# A nanobody against a DUF4157 domain-containing protein

Let's begin with an arginine. It sits on a helix of our target, a DUF4157 domain-containing protein from Actinomycetota, at a site that includes several more arginines and a stretch of proline, glycine and methionine. Our binder is a nanobody. Every structure and every effect on binding that I describe is a computed prediction, presumably a reasonable guess, and none has been measured.

Here is the target: MATARLSSAPPAVRLRHVLNWINVSTPLGLAVARAGGARRRPGPMLLTLAEGYRWPFPTGGAFTVGDVVITRSTIRRLRQRHPRVLRHEEIHSRQWAYCLGLPFLPLYGLAMTWSWVRTGDRAARCFFERQAGLADGGYRDVPPRSWGSQAPRAVRP

And here is the starting nanobody: QVQLQESGGGLEQAGDSLRLSCAASGLDFYINAMGWFRQAPGKEREFVAYIDNLEGDTYYTNSVKGRFTISRDNAKNTVYLQMNSLKPEDTAVYYCARSYYGDYGTKPSDYNYWGQGTQVTVSS

Modelled complex:
């Protein structure tokens, strides 16, 4: 198994990696992947890739906890559908670091709820998903609802 | 910052072999995809080969299949292009390229870092 070398990574990636161990989000991600039966391997940018996750939640192609990118499928299939998905998930890994670990979860939940209220789509106006690149994660850019009338319907995936 | 240095180019006869090397410094070598492109005079840069380090897949453009082999040496942070059975139409400046986020593909826009190129000339 090839192991990413910390000293050869860019400074921002090294900082993200250190912060996600200190704030416990990477240990949490490893525990979640293990509990879901996923197989782990090293990824680019000091990420850990966990494939074959067996639990039905969260839904979608992949999710990130700390430095751990978890999918029910394989990274190969995700990249075939969305060639920049690892770029998208690496930005989520930075969000875990910037939000100091577990506090990221309620902040994401608030952003997702706001997006749903504004558009009917949980991702289109979610700050964290827009920062990570909606298209790179397989999301659509859905316009906000107009109050009082003629708002276009949100387009669901 | 990642810097890529090609070497190994030169003048060869048709039918001969040549091995190009691309040494990288900076980012960790196991980044997802590394490739070779070439540009003949007056033409656009075209894809030659890539290697996907996460999955181990290799892919070659049709004109070089069976003649060229891409490989890598992780300890030396180097990717190689072994070019056998050279033809005059292989004459070009050869560039190595590297994907930062694991993007891969056959288009130059899929790659983030580029070397300066090495000239390969094949005479009849």
């Amino acid at each position: 198994m090839a192991t990413a070398r910390l000293s050869s990574a860019p400074p921002a990636v090294r900082l993200r990696h250190v912060l996600n161990w200190i704030n416990v989000s990477t240990p949490l991600g490893l525990a979640v992947a293990r509990a879901g039966g996923a197989r782990r391997r090293p990824g680019p940018m000091l990420l850990t890739l966990a494939e074959g996750y067996r639990w039905p939640f969260p839904t979608g192609g992949a999710f990130t906890v700390g430095d751990v990118v978890i999918t029910r499928s394989t990274i190969r299939r995700l990249r075939q559908r969305h060639p920049r998905v690892l770029r998208h998930e690496e930005i989520h890994s930075r969000q875990w670091a910037y939000c100091l670990g577990l506090p990221f979860l309620p902040l994401y939940g608030l952003a997702m709820t706001w997006s749903w209220v504004r558009t009917g789509d949980r991702a289109a106006r979610c700050f964290f998903e827009r920062q990570a690149g909606l298209a790179d994660g397989g999301y659509r850019d859905v316009p906000p609802r107009s109050w009082g009338s003629q708002a276009p319907r949100a387009v669901r995936p | 910052q990642v810097q890529l240095q090609e070497s190994g180019g030169g003048l060869e006869q048709a039918g001969d072999s040549l091995r190009l090397s691309c040494a990288a410094s900076g980012l960790d070598f196991y980044i997802n995809a590394m490739g070779w492109f070439r540009q003949a005079p007056g033409k656009e840069r075209e894809f030659v080969a890539y290697i996907d380090n996460l999955e181990g897949d290799t892919y070659y453009t049709n004109s070089v299949k069976g003649r060229f082999t891409i490989s890598r040496d992780n300890a030396k942070n180097t990717v190689y292009l072994q070019m056998n059975s050279l033809k005059p139409e292989d004459t070009a400046v050869y560039y190595c390229a590297r994907s930062y986020y694991g993007d891969y593909g056959t288009k130059p826009s899929d790659y983030n870092y580029w070397g300066q190129g090495t000239q390969v000339t094949v005479s009849s």

Numbering runs sequentially along each chain, without an antibody scheme, which makes our arginine Arg79. At the start it meets the binder's Asp52 in CDR2, and Gly102 and Tyr104 in CDR3. Each variant is built on the best design so far, which I call the working design, and is compared with it.

1. We start with F29D in CDR1, where the binder's Phe29 has no stable contact with the target. This variant is predicted to bind more tightly, and it becomes the working design. Asp29 finds no lasting partner either, but the binder's Ile31 now rests against target Gly43, and its Leu54 shifts its packing from target Pro44 to Arg41. A negative charge may suit this arginine-rich surface, though no direct contact explains the gain.

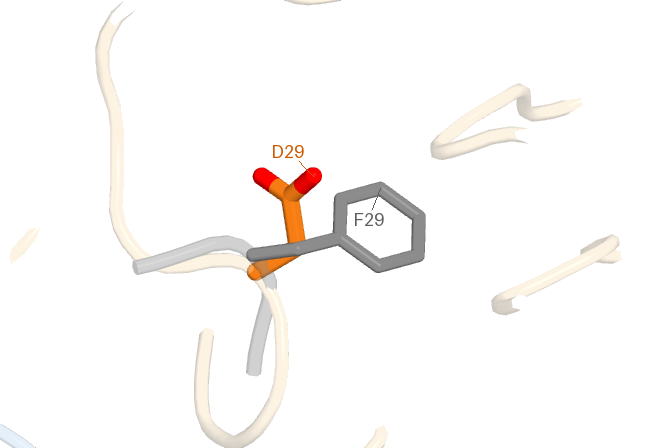
F29D is shown with the old side chain in gray and the new one in orange; target residues are blue in close-ups, but none is near enough to appear here. Only one of the repeated predictions is pictured each time, with dashes for its possible hydrogen bonds; the text goes by what most predictions agree on, which may be fewer bonds.

2. Now take S109E in CDR3, where the binder's Ser109 has no regular partner on the target. We expect this substitution to be affinity-neutral, and the working design stands. Glu109 makes no lasting contact, so added negative charge apparently does not help everywhere.

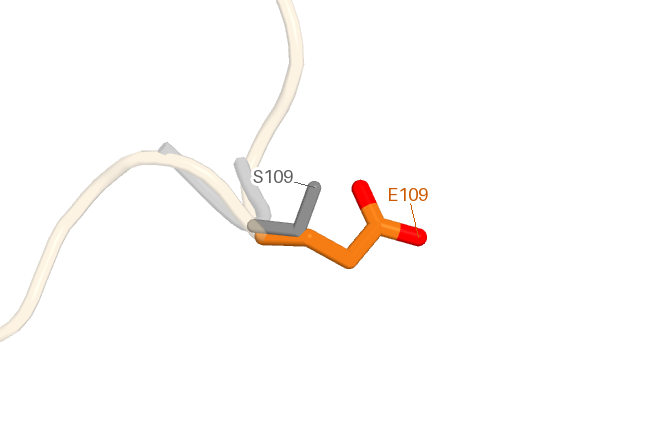
S109E is shown with the old binder laid onto the new pose and no target residue near enough to draw.

3. N112D changes another CDR3 residue, Asn112, that makes no consistent contact. Its predicted effect on binding is neutral, so Asn112 stays. The aspartate does not engage the target in this model, and the binder's Tyr104 stops packing against target Arg79.

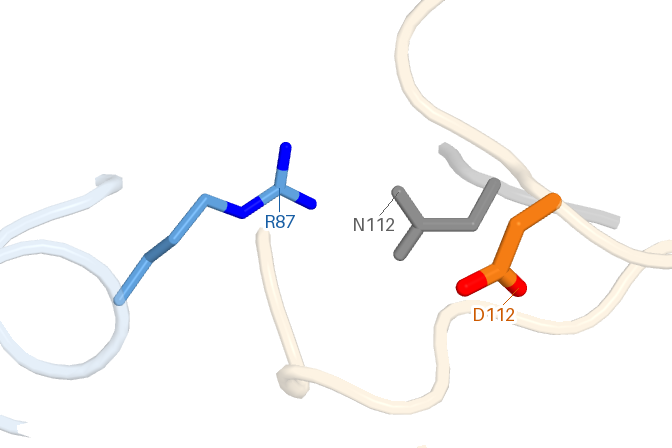
N112D is shown with target Arg87.

4. Back in CDR1, I31P replaces an isoleucine that lies against target Gly43 and Pro44. With I31P in place, predicted binding rises, and we carry it forward. Pro31 keeps only the Gly43 contact. The binder's Tyr30 picks up target Leu46 and its Glu55 forms a salt bridge with Arg79, while Leu54 gives up packing against Arg41 and Leu49. Proline restricts the backbone, so it may hold the loop in a shape that suits its neighbours.

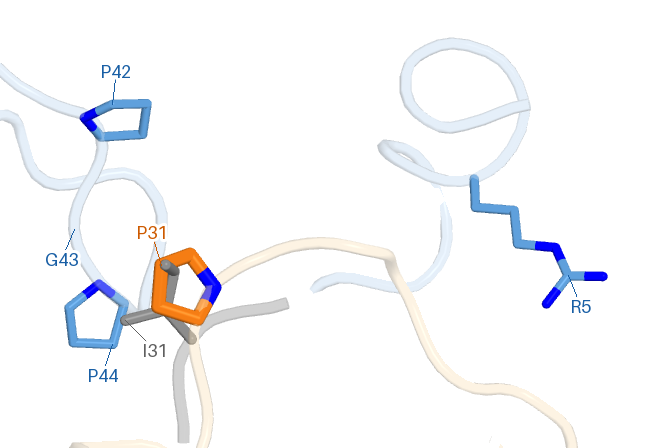
I31P is shown with target Arg5, Pro42, Gly43 and Pro44.

5. L54W takes us to CDR2. The binder's Leu54 has a backbone hydrogen bond with target Arg41 and nestles against Pro44 and Arg79. This variant's predicted affinity sinks far below that of the working design, so we keep leucine. No reliable binding pose emerges, which leaves us no new contacts to interpret. My guess is that tryptophan is too bulky for the space.

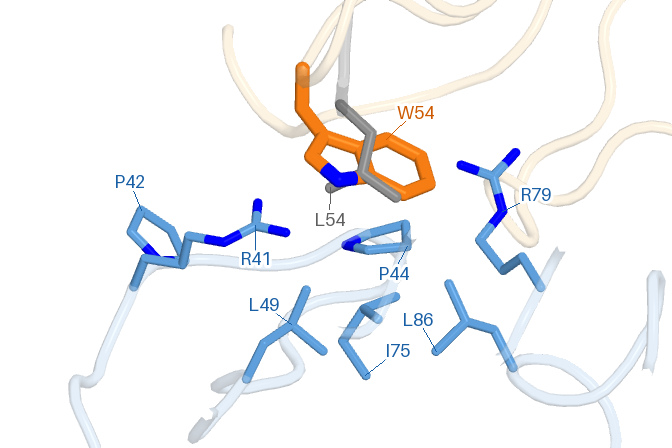
L54W is shown with target residues including Arg41, Pro44, Leu49, Ile75 and Arg79.

6. Consider Y101R in CDR3, where the binder's tyrosine leans on target Met45 and Arg87. In the presence of Y101R, modelled binding appears diminished, and Tyr101 stays. Arg101 still reaches Met45, but it puts a positive charge beside Arg87, and repulsion is a likely cause of the drop. The binder also loses the Glu55 salt bridge to Arg79, along with the packing of Asp103 against Arg84 and of Tyr104 against Gln80.

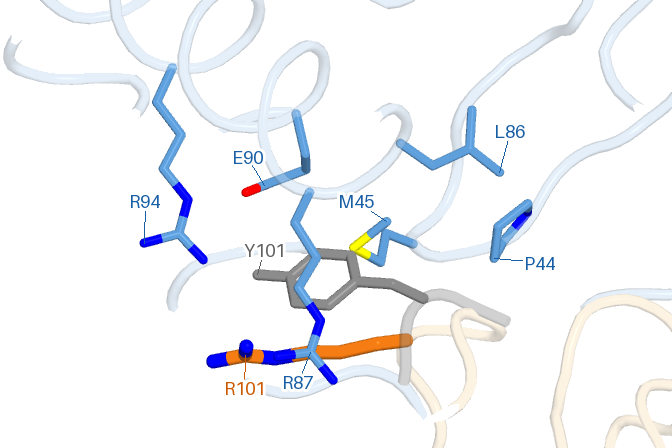
Y101R is shown with target residues including Met45, Arg87, Glu90 and Arg94.

7. Next door, G102A adds a methyl group to a binder glycine whose backbone hydrogen-bonds to target Arg79. The prediction is a tighter binder, and this becomes the working design. Ala102 preserves that bond, and the binder's Asp57 gains a salt bridge to Arg79. Its Lys107 no longer sits near the like charge of target Arg84, although Tyr104 loses touch with Gln80. Since the methyl adds no contact of its own, it may act by steadying the loop.

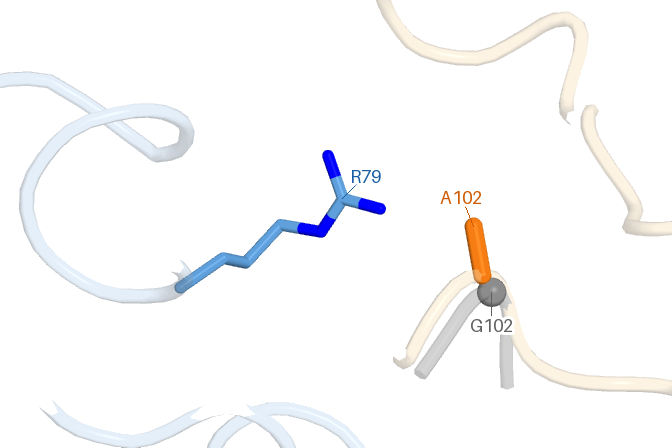
G102A is shown with target Arg79.

8. In the same loop, Y100L replaces a tyrosine that touches target Pro10 and Met45. The substitution is computed to be affinity-neutral, so the working design is unchanged. Leu100 holds Met45 and lets go of Pro10. The binder's Tyr104 gains packing against Gln80 and a backbone-to-backbone hydrogen bond with Pro83, while Asp57 loses its bridge to Arg79. A smaller hydrophobic side chain seems sufficient here.

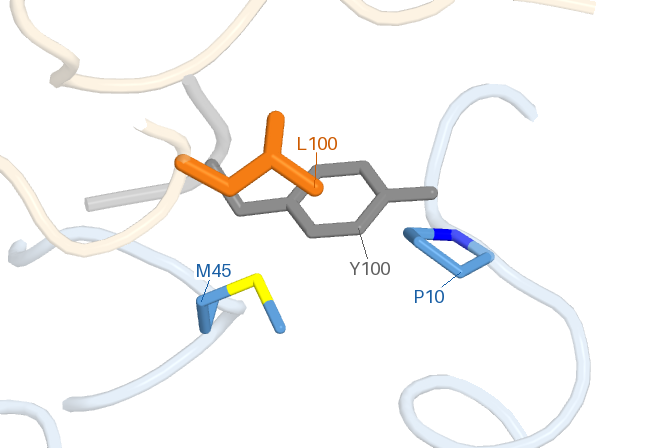
Y100L is shown with target Pro10 and Met45.

9. N53D/E55D/Y100L/N112D changes CDR2 and CDR3 together. The binder's Asn53 and Asn112 have no stable contacts, and Tyr100 touches target Pro10 and Met45. Its Glu55 bridges to Arg41, meets Arg76 through packing and a backbone hydrogen bond, and lies near the like charge of target Glu51. With these substitutions, the predicted effect on binding is positive, and all are carried forward. Asp55 keeps the Arg41 and Arg76 contacts, adds a salt bridge to Arg79 and is clear of Glu51. Asp112 now bridges to Arg87, Leu100 rests on Met45, and Asp53 has no lasting partner. Tyr104 and Asp57 change as they do with Y100L alone. Better charge pairing is a plausible reason, but we cannot credit any one substitution: Y100L and N112D each look neutral alone, and the other two are not tested separately.

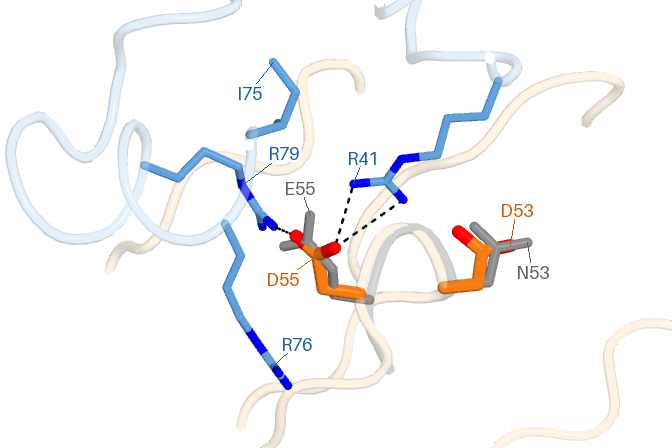
E55D and N53D are shown with target Arg41, Ile75, Arg76 and Arg79.

10. D110N removes the charge from a CDR3 aspartate that forms a salt bridge with target Arg84. With D110N in place, predicted binding stays level, and we keep Asp110. Asn110 trades the bridge for a backbone hydrogen bond with Arg87. The binder's Ser109 gains a backbone hydrogen bond with Arg84 and its Asp103 packs against Arg87, while Tyr104 loses its hydrogen bond to Arg79. The gains may simply offset the losses.

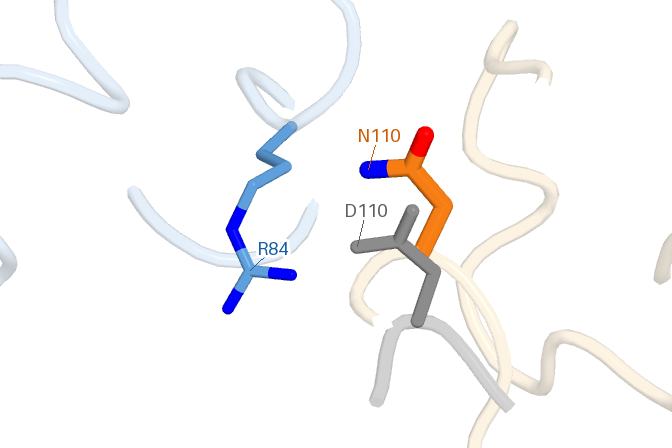
D110N is shown with target Arg84.

11. P31Y/S99Y/A102L/Y104W spans CDR1 and CDR3. The binder's Pro31 lies against target Pro42 and Gly43, Ser99 grazes Arg87, and Ala102 has its backbone bond to Arg79. Tyr104 packs along Arg79, Gln80 and Pro83, with hydrogen bonds to Arg79 and the Pro83 backbone. This variant's affinity is predicted to fall far below the working design's, and we set it aside. The pose shifts: Leu102 now sits among target Pro44, Met45, Leu86, Arg87 and Glu90, while the binder's Leu100 and Tyr101 come off Met45. Tyr31 meets Pro44, Tyr99 only brushes Arg84, and Trp104 scarcely reaches Arg79. The added bulk probably dislodges the original arrangement, but we cannot assign that to one substitution.

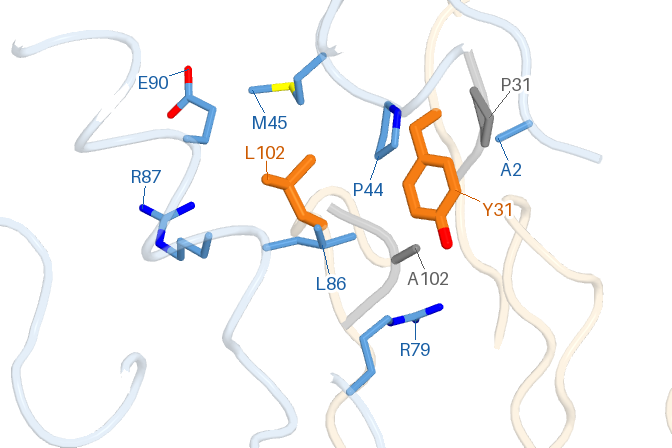
A102L and P31Y are shown with target residues including Pro44, Met45, Arg79, Leu86, Arg87 and Glu90.

12. A102Q changes only the CDR3 alanine whose backbone bonds to target Arg79. In its presence, computed binding appears greatly diminished, so alanine stays. Gln102 retains the backbone bond, but the binder loses the Asp103 salt bridge to Arg84, the Tyr104 backbone bond to Pro83 and the Leu54 packing against Pro44. I infer that a methyl fits here, whereas a longer side chain disturbs the surrounding interface.

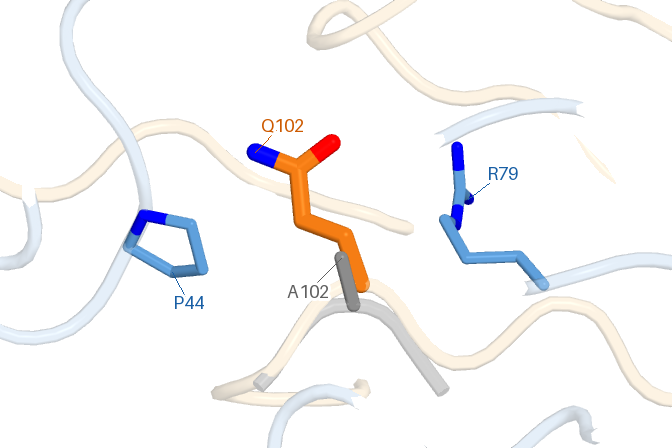
A102Q is shown with target Pro44 and Arg79.

13. L54F returns us to the CDR2 leucine that sits against target Pro44 and Arg79 and has a backbone bond with Arg41. The prediction is a far looser binder, and Leu54 remains. Phe54 packs against Arg41, Leu49 and Ile75 instead, without the backbone bond. The binder's Pro31 also leaves Pro42, and Tyr104 loses its backbone bond to Pro83. Together with the tryptophan result, this suggests that a large aromatic group cannot sit as leucine does.

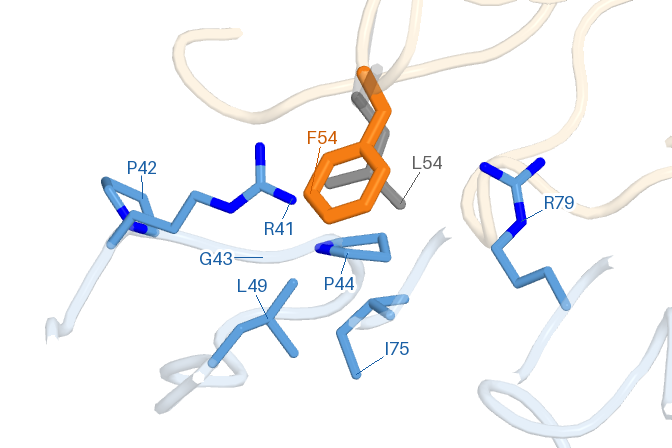
L54F is shown with target residues including Arg41, Pro44, Leu49, Ile75 and Arg79.

14. Also in CDR2, Y50M replaces a tyrosine that hydrogen-bonds to target Arg79. We expect this substitution to be affinity-reducing, and we keep Tyr50. Met50 makes no stable contact, although the binder's Asp103 and Asp110 gain contacts with Arg87. Methionine lacks the hydroxyl that can accept a hydrogen bond from arginine, which probably accounts for the loss.

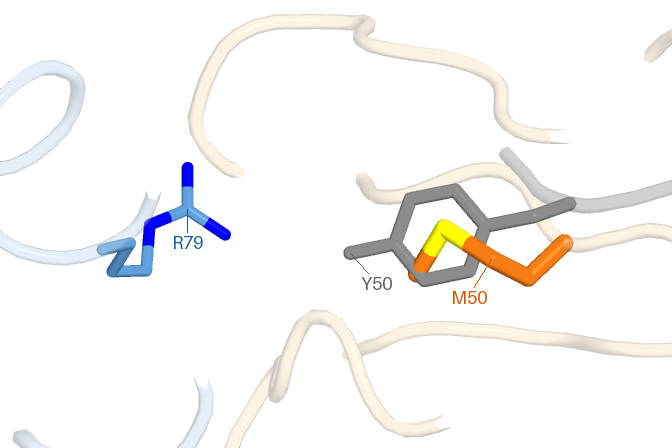
Y50M is shown with target Arg79.

15. L27F is in CDR1, where the binder's Leu27 has no persistent contact in the working design. The modelled effect on binding is neutral, so leucine stays. Phe27 just skims target Ser8. The binder's Leu54 gains packing against Arg41, while Asp29 comes away from Arg5 and Tyr104 loses its hydrogen bond to Arg79. This position seems peripheral enough to tolerate the ring.

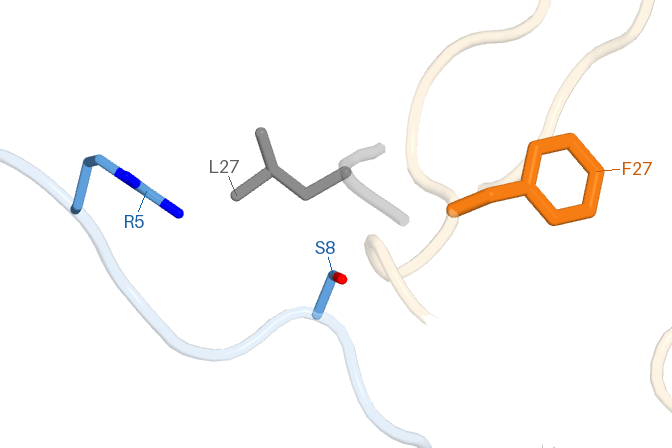
L27F is shown with target Arg5 and Ser8.

The best design overall is therefore variant 9, which carries F29D/I31P/N53D/E55D/Y100L/G102A/N112D. It is predicted to bind far better than the starting nanobody, with moderate confidence in the modelled interface.

Here is its sequence: QVQLQESGGGLEQAGDSLRLSCAASGLDDYPNAMGWFRQAPGKEREFVAYIDDLDGDTYYTNSVKGRFTISRDNAKNTVYLQMNSLKPEDTAVYYCARSLYADYGTKPSDYDYWGQGTQVTVSS

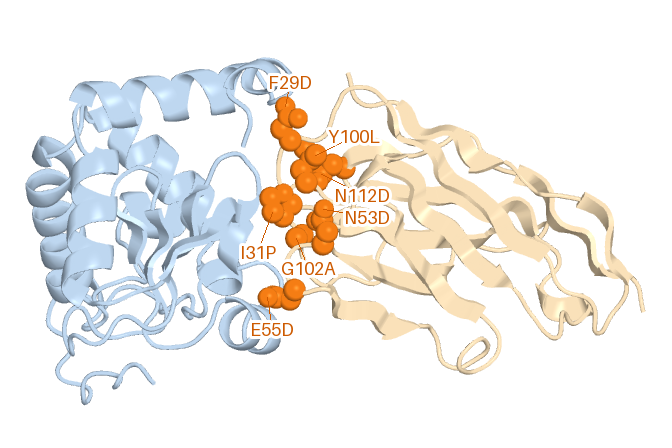
The final complex is shown with the target in pale blue, the binder in pale orange and the side chains that differ from the start as orange spheres.

So what does this target want? The predictions favor acidic side chains placed where they can reach its arginines. The binder's Asp52, Asp55 and Asp57 engage the group of Arg41, Arg76 and Arg79, while Asp103, Asp110 and Asp112 engage Arg84 and Arg87, although asparagine serves about as well at 110. Target Arg79 is the hub, also hydrogen-bonding to the binder's Tyr50, Tyr104 and the backbone of Ala102.

Along the target's stretch from Pro42 to Met45, the predictions favor a binder with proline at 31, leucine at 54, leucine or tyrosine at 100, and tyrosine at 101. They also prefer aspartate to phenylalanine at 29, which ends up beside target Arg5 and Ser8, and alanine to glycine at 102. They argue against large aromatics at 54, a long side chain at 102, a positive charge at 101, and giving up the hydrogen bond from Tyr50 to the arginine we began with.